# Designing a minibinder against the metallopeptidase ImmA

A phenylalanine on a loop is the landmark of this site on ImmA, a metallopeptidase from Clostridia. Nearby, a set of strands displays a tryptophan and other hydrophobic side chains. The binder is a 63-residue miniprotein with two helices. All structures and outcomes here come from computation, not experiment.

Target (possibly one domain of the protein): MNRRIKRIIAYYKRKLGTNDPLKIAQYLKIQVYFCPLGNIAGNYVYIRRVKWIFVNSDIEDDVFRQIVLAHELGHAILHPKENCAFMAHQTLLLTSRIERQANMFAAHLLISDDLLRNFSDFTHSQFCDCTGYPEELLNLRLIEQ

Starting binder: MSEKELKKLEKSEEYMKKYTAGNEEFLDMFEELQKKLEEGMSDEEFKKLFVERSKEIGKKYFN

Backbone model:
């Protein structure tokens, strides 16, 4: 799975010059909607052959909001016809195969090889303090197949 | 298994139970909205209802 995810991310970086999940979603013609969702961080749905991503606009943490978008993009790319209901704020506690794969996609998309090289002298704690990423996301990025 | 690892596993299992119940209710709601879209519901009405129903499910299972 990690090799497939890495190949997909490399393809979009080569094709679009970016790892920005919003730009990738736009290229894929995914309808991205930022809206108040209360206790739900985001959703991916596939309906009438249209891919929809909903991201909770009430999320104040820009980094977490980007993680939510990258997670839902992972569903849209890896599980396009599966209507995986919703992402709550504790998504990194999910153990289901589909949710773990979406979290791994987000980790690899957002924590690029370039980012890791730029922080190669940092401890994990220092990396997370500087970038704002939770340690669990960094741990997912560093897991080898 | 360390105590830290055991606590993470227990939290994950508790979260998965809530997620599964909420997901089942969400899929039922989603089937209903698909039917309404086939009957002529607009995209704007779909987005409004989807957001409202998603908030209700989230409040029920994750609040």
């Amino acid at each position: 799975m990690n090799r497939r995810i890495k190949r997909i991310i490399a393809y979009y970086k080569r094709k679009l010059g970016t790892n920005d999940p919003l730009k990738i979603a736009q290229y894929l013609k995914i309808q991205v909607y930022f809206c108040p969702l209360g206790n739900i961080a985001g959703n991916y749905v596939y309906i009438r052959r249209v891919k929809w991503i909903f991201v909770n606009s009430d999320i104040e943490d820009d980094v977490f909001r980007q993680i939510v978008l990258a997670h839902e993009l992972g569903h849209a790319i890896l599980h396009p016809k599966e209507n995986c209901a919703f992402m709550a704020h504790q998504t990194l506690l999910l153990t289901s195969r589909i949710e773990r794969q979406a979290n791994m996609f987000a980790a690899h998309l957002l924590i690029s090889d370039d980012l890791l090289r730029n922080f190669s002298d940092f401890t994990h704690s220092q990396f997370c303090d500087c970038t704002g990423y939770p340690e669990e996301l960094l741990n997912l990025r560093l897991i080898e197949q | 298994m360390s105590e830290k690892e055991l606590k993470k596993l227990e939290k994950s299992e508790e979260y998965m139970k809530k997620y599964t119940a909420g997901n089942e209710e969400f899929l039922d709601m989603f089937e209903e909205l698909q039917k309404k879209l086939e009957e002529g519901m607009s995209d704007e009405e779909f987005k409004k209802l989807f957001v409202e129903r998603s908030k209700e499910i989230g409040k029920k299972y994750f609040n």

The binder's first helix runs past target Leu94, Phe86 and Ile47, while its second lies against target Trp52, Phe54 and the loop around Pro36. Every substitution is in the binder, and each mutant is built from and compared with the incumbent, the best design so far.

## 1. Y15L and G58H

Binder Tyr15, in the first helix, rests against target Gln90 and Leu94. Gly58, in the second, grazes target Asn39 and Ile40.

In silico, affinity declines, so the starting design stays. The mutant cannot be placed reliably on the target. Losing the aromatic ring or crowding the space beside the glycine could be responsible.

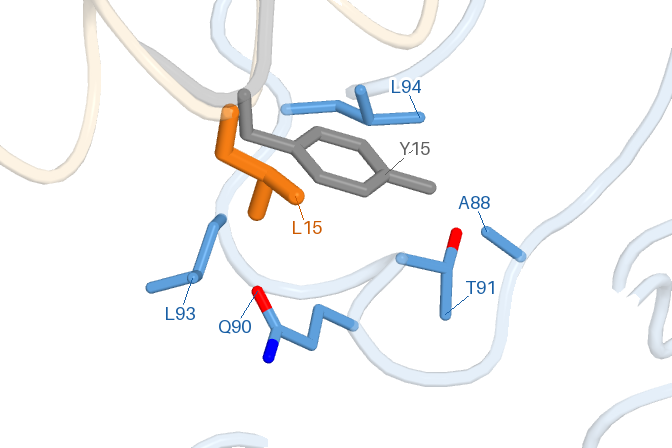
Y15L, laid onto the earlier design's pose near target Gln90 and Leu94, with the old side chain gray, the new one orange and target residues blue. Dashes in these pictures mark polar contacts in a single prediction; a bond that most other predictions lack is treated as absent in the text.

## 2. M16S

Binder Met16, in the first helix, touches target Leu94.

Predicted binding is essentially unchanged, and the substitution is not kept. Serine finds no lasting partner, and nearby binder residues trade packing against target Phe86 for contacts with target Ala85 and Met87. The methionine contact seems dispensable.

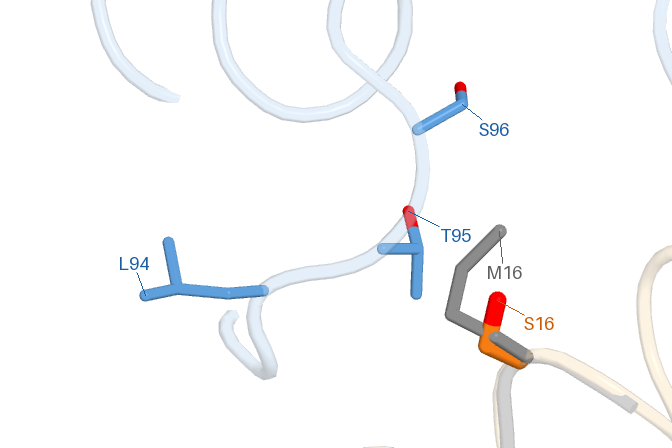
M16S beside target Leu94, Thr95 and Ser96.

## 3. K47R and I57E

In the second helix, binder Lys47 lies against target Tyr33 and Trp52, and Ile57 against target Phe86.

The modelled effect is severely detrimental, and both are dropped. No dependable pose emerges. Putting a carboxylate against a phenyl ring is plausibly costly, though the arginine may share the blame.

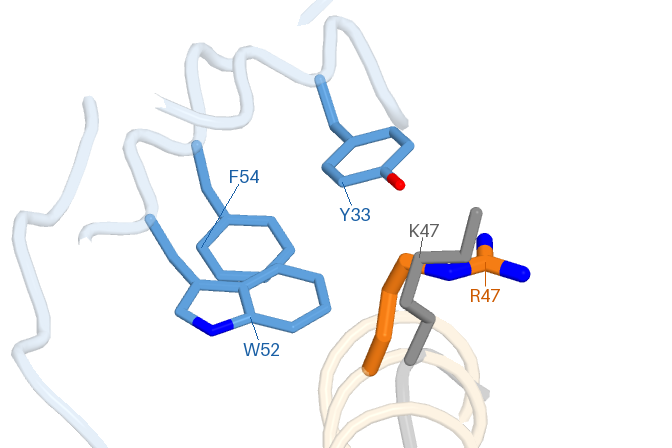
K47R with target Tyr33, Trp52 and Phe54.

## 4. F50Y and K55R

Also in the second helix, binder Phe50 contacts target Asn43 and Phe54, and Lys55 contacts target Pro36 and Leu37.

The model flags a large affinity gain, making this the incumbent. Tyr50 sits against target Leu37 and Phe54. Arg55 keeps the lysine's packing while adding a hydrogen bond to the target's Pro36 backbone and a salt bridge to its Asp58. Guanidinium is well suited to engaging several acceptors at once, but the credit belongs to the pair.

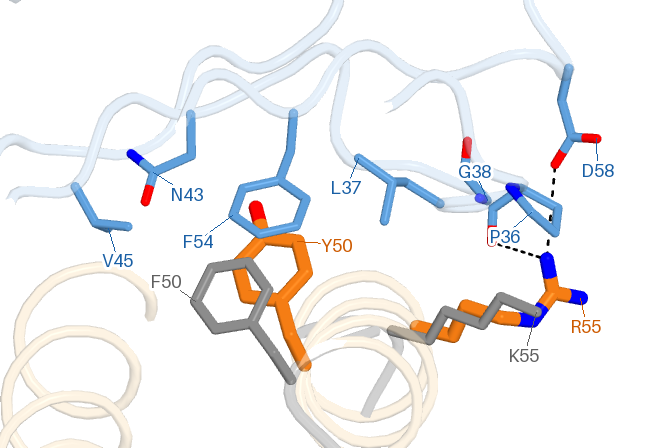
F50Y and K55R among target Pro36, Leu37, Phe54 and Asp58.

## 5. Q34D

Binder Gln34, in the first helix, only brushes target Ile47.

Judged against the incumbent, predicted binding improves, and Asp34 is carried forward. It settles against target Ile47, although a backbone hydrogen bond to target Arg48 and some first-helix packing disappear. A shorter side chain may fit better here, but the contacts do not fully explain the gain.

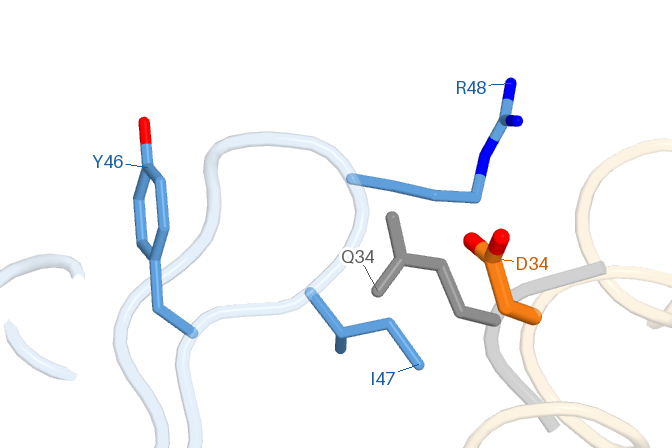
Q34D near target Ile47 and Arg48.

## 6. S54L

Binder Ser54, in the second helix, makes glancing contact with target Leu37 and Ile40.

Computed affinity falls sharply, so serine stays. Leucine reaches target Ile40 and Phe86, but binder Asn23, Phe26 and Phe46 lose their respective contacts with target Phe86, Ile40 and Phe54. What looks like room to fill is probably clearance that the rest of the interface needs.

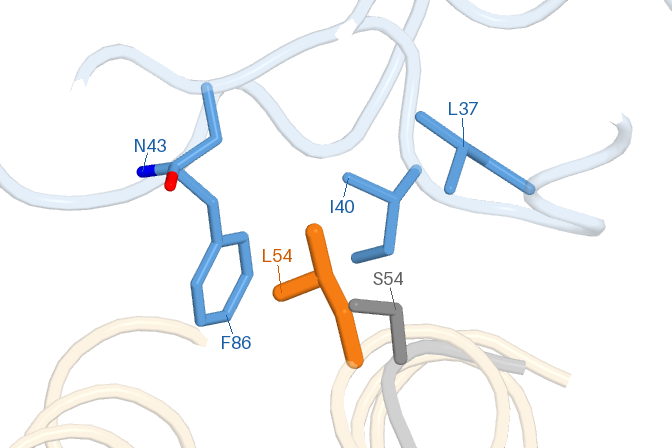
S54L amid target Leu37, Ile40, Asn43 and Phe86.

## 7. V51I and K59D

In the second helix, binder Val51 nestles against target Cys35 and Pro36, while Lys59 skims target Asn39.

Predicted binding deteriorates, and the incumbent holds. Ile51 swaps target Pro36 for Leu37. Asp59 hydrogen-bonds to target Asn39, but the binder's Gly58 backbone stops doing so. The polar change looks like an exchange, and the extra methyl may disturb a close fit.

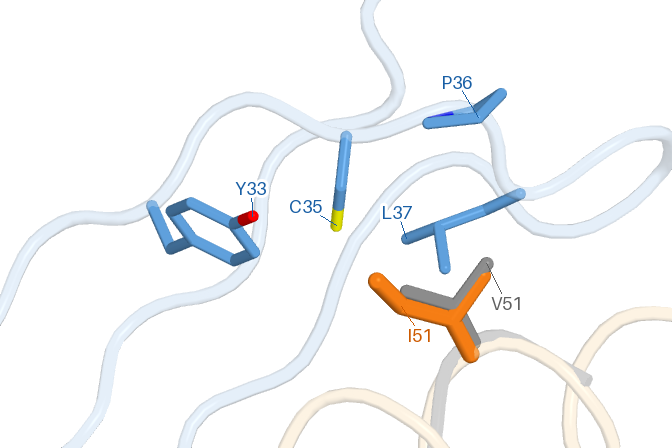
V51I beside target Cys35, Pro36 and Leu37.

## 8. D34W and F62W

Binder Asp34 touches target Ile47. Phe62, ending the second helix, contacts target Asn39, Ile40 and Phe86.

The predicted effect is strongly unfavorable, and neither is kept. Trp34 reaches target Arg48 and Trp52, while Trp62 leaves target Ile40 and meets Ala88. Binder Tyr19 loses its hydrogen bond to the target's Phe86 backbone, suggesting that one or both indoles are too bulky.

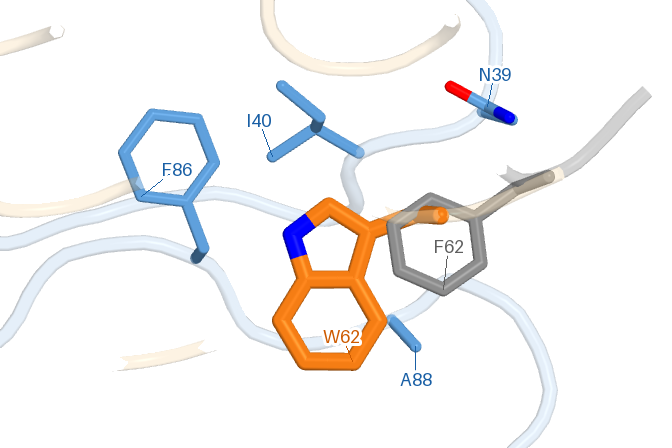
F62W with target Asn39, Ile40, Phe86 and Ala88.

## 9. L6W, D43Q and F62L

Binder Leu6, early in the first helix, has no consistent target partner. Asp43, in the second, touches target Trp52, and Phe62 meets target Asn39, Ile40 and Phe86.

The model indicates an affinity gain, and all three are adopted. Trp6 stays clear of the target, Gln43 keeps the contact with target Trp52, and Leu62 retains target Asn39 and Phe86. A neutral amide may suit the indole better, or leucine may fit the loops more easily, but neither is tested alone.

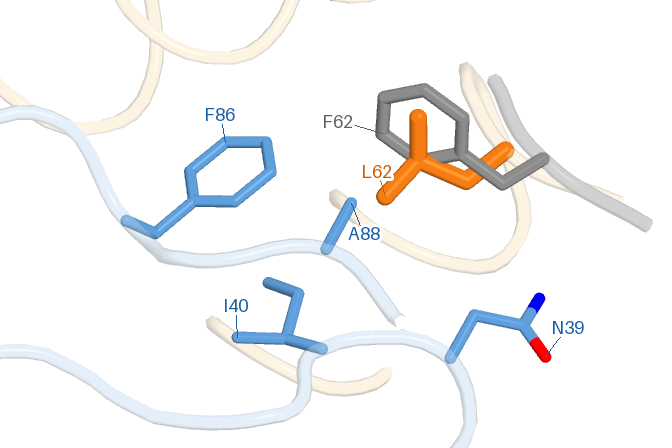
F62L near target Asn39, Ile40 and Phe86.

## 10. V51I and S54L

Binder Val51 again starts against target Cys35 and Pro36, with Ser54 just reaching target Leu37 and Ile40.

The computed result is a reduction in binding, so both are discarded. The binder shifts, bringing Ile51 against target Phe54 and Leu54 against target Ile40 and Asn43. Binder Phe26 loses target Ile40, Asn43 and Phe86. Added bulk in the middle of the second helix seems to dislodge the first.

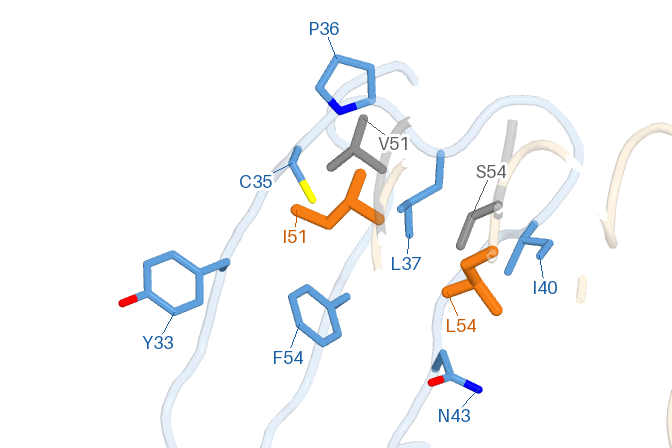
V51I and S54L among target Cys35, Ile40, Asn43 and Phe54.

## 11. F26N and K59D

Binder Phe26, in the first helix, lies against target Ile40, Asn43 and Phe86. Lys59 is at the fringe of target Asn39.

Modelled affinity improves, and this mutant takes over. Asn26 hydrogen-bonds to target Asn43 while still touching Phe86, and binder Ile57 picks up target Ile40. Asp59 remains marginal. Giving the target's amide a polar partner is an appealing explanation, though the charge reversal could contribute.

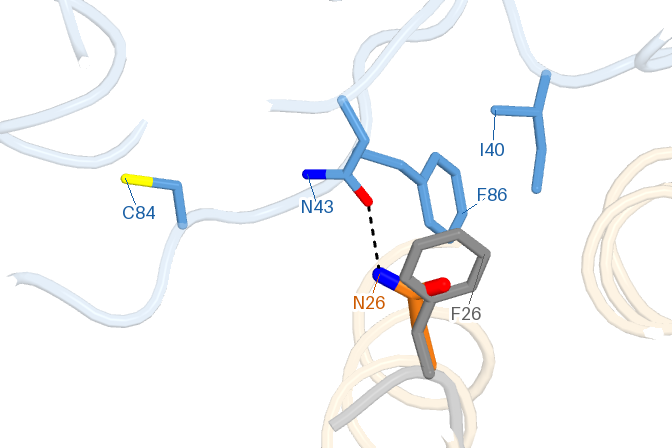
F26N with target Ile40, Asn43 and Phe86.

## 12. N23M, K47L and N63S

Binder Asn23, in the first helix, contacts target Ala85 and Phe86 and hydrogen-bonds to the latter's backbone. Lys47 lies on target Tyr33 and Trp52, and the terminal Asn63 grazes target Asn39.

Predicted binding weakens, leaving the incumbent in place. Leu47 adds target Phe54 and Ser63 changes little, but Met23 retains only target Ala85. Methionine cannot reproduce the amide's hydrogen bond, which may outweigh the extra packing.

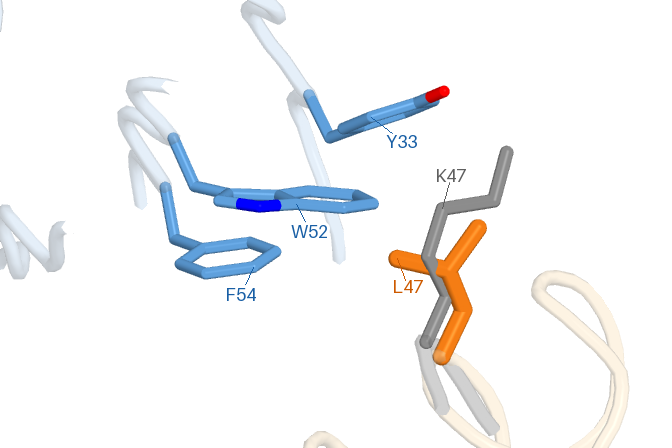
K47L against target Tyr33, Trp52 and Phe54.

## 13. L37Y and S54R

Binder Leu37, late in the first helix, leans on target Arg48. Binder Ser54 lightly touches the target's own Leu37 and Ile40.

The modelled effect is heavily detrimental, and the pair is dropped. The binding position is too uncertain to read contacts from. Crowding at binder position 54 would agree with the leucine mutants, although the tyrosine cannot be excluded.

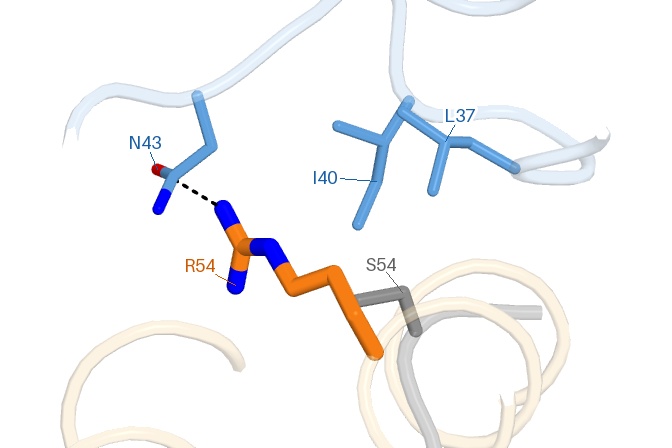
S54R near target Leu37, Ile40 and Asn43.

## 14. L37E, K47N and L62F

Binder Leu37 contacts target Arg48, Lys47 contacts target Tyr33 and Trp52, and Leu62 contacts target Asn39 and Phe86.

A large affinity loss is predicted, so none is kept. With no trustworthy pose, the cause is unresolved. Glutamate and asparagine both offer less hydrocarbon for packing than the residues they replace, and phenylalanine undoes part of an earlier successful combination.

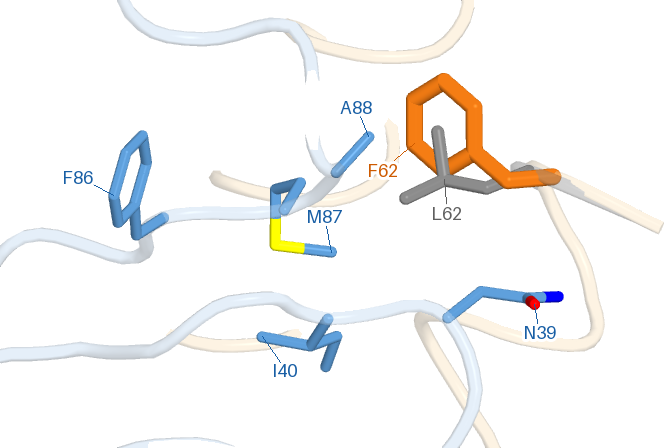
L62F beside target Asn39, Ile40 and Phe86.

## 15. N23F and N26F

Binder Asn23 hydrogen-bonds to the target's Phe86 backbone, and Asn26 to target Asn43. Both also touch target Phe86.

Against the incumbent, computed binding drops steeply, and the asparagines stay. Phe23 rests on target Cys84 and Ala85, and Phe26 on target Phe86, but both hydrogen bonds vanish. Binder Tyr50 now bonds to target Asn43, apparently without compensating. This patch seems to need polar partners despite its aromatic ring.

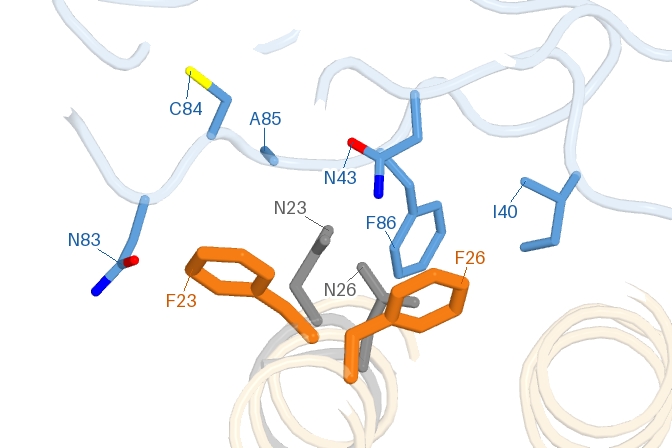
N23F and N26F with target Asn43, Cys84, Ala85 and Phe86.

## 16. F30Y, E38D and G58A

In the first helix, binder Phe30 covers target Asn43, Val45 and Ile47, and Glu38 brushes target Arg48. Gly58 sits close to target Asn39 and Ile40.

In silico, affinity declines greatly, and all three are rejected. The model finds no convincing placement. A buried hydroxyl or a methyl where only glycine fits could explain this, but both are conjecture.

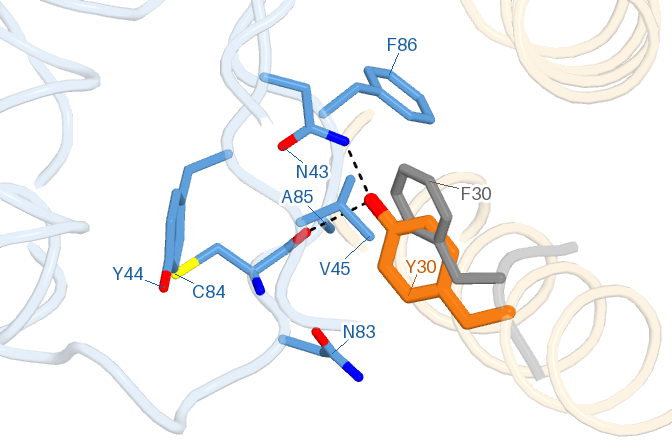
F30Y near target Asn43, Val45 and Phe86.

## 17. F46T

Binder Phe46, in the second helix, fits against target Ile47, Trp52 and Phe54.

Predicted binding deteriorates, so phenylalanine remains. Threonine makes no persistent target contact, and binder Leu33 and Leu37 meet target Ile47 instead. This lone substitution suggests that the hydrophobic patch needs a large nonpolar side chain.

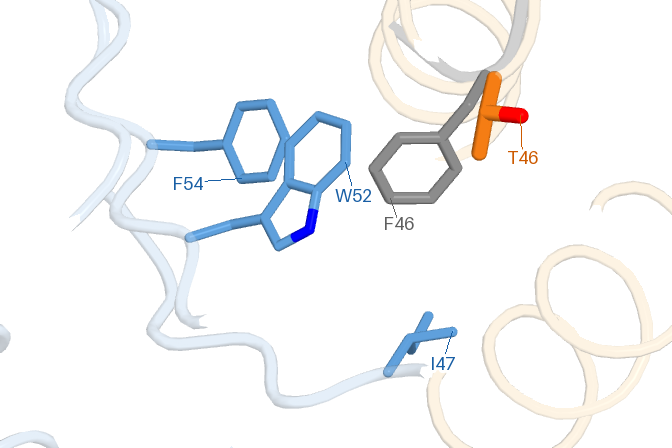
F46T facing target Ile47, Trp52 and Phe54.

## 18. D34S and L37M

Binder Asp34 touches target Ile47, and binder Leu37 touches target Arg48.

The predicted effect is about neutral, and the incumbent is retained. Ser34 preserves the contact with target Ile47, while Met37 only skims target Ile47 and Arg48. Unless the changes offset each other, the charge at binder position 34 is not essential.

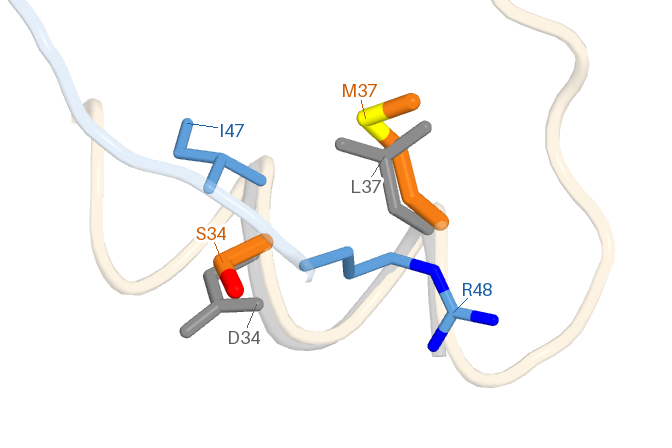
D34S and L37M beside target Ile47 and Arg48.

## The best design and what ImmA wants

Mutant 11 is the overall best, carrying L6W, F26N, Q34D, D43Q, F50Y, K55R, K59D and F62L. It is predicted to bind far better than the start, with a confidently modelled interface.

Final binder: MSEKEWKKLEKSEEYMKKYTAGNEENLDMFEELDKKLEEGMSQEEFKKLYVERSREIGDKYLN

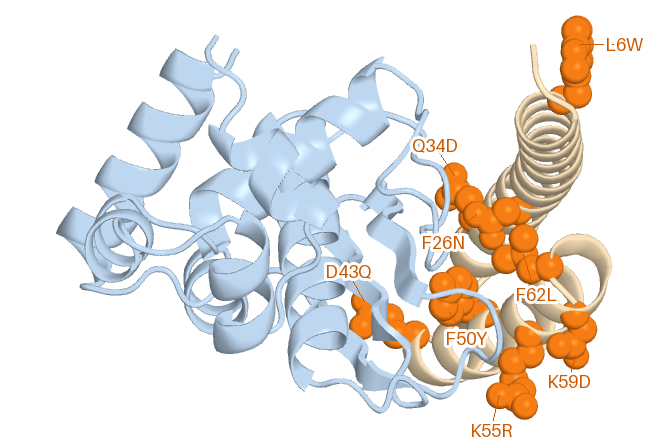
The final complex, with the target pale blue, the binder pale orange and side chains that differ from the start as orange spheres.

The predictions favor hydrophobic coverage of the target's strands. Binder Phe46 meets target Ile47, Trp52 and Phe54, supported by binder Phe30 and Tyr50 and by Lys47 lying across target Tyr33 and Trp52. Of these, only Phe46 is tested alone.

Around target Phe86 and Asn43, they favor hydrogen bonding alongside packing, supplied by binder Tyr19, Asn23 and Asn26, with Leu62 also touching the ring. At the target's Pro36 loop, they favor binder Arg55, which links that backbone to target Asp58.

Elsewhere, the predictions favor modest size: serine at binder position 54, a short side chain at 34 and, on evidence from combined substitutions only, valine at 51 and glycine at 58. They argue against enlarging these residues, shrinking binder Phe46, or trading the asparagines' hydrogen bonds for hydrophobic bulk.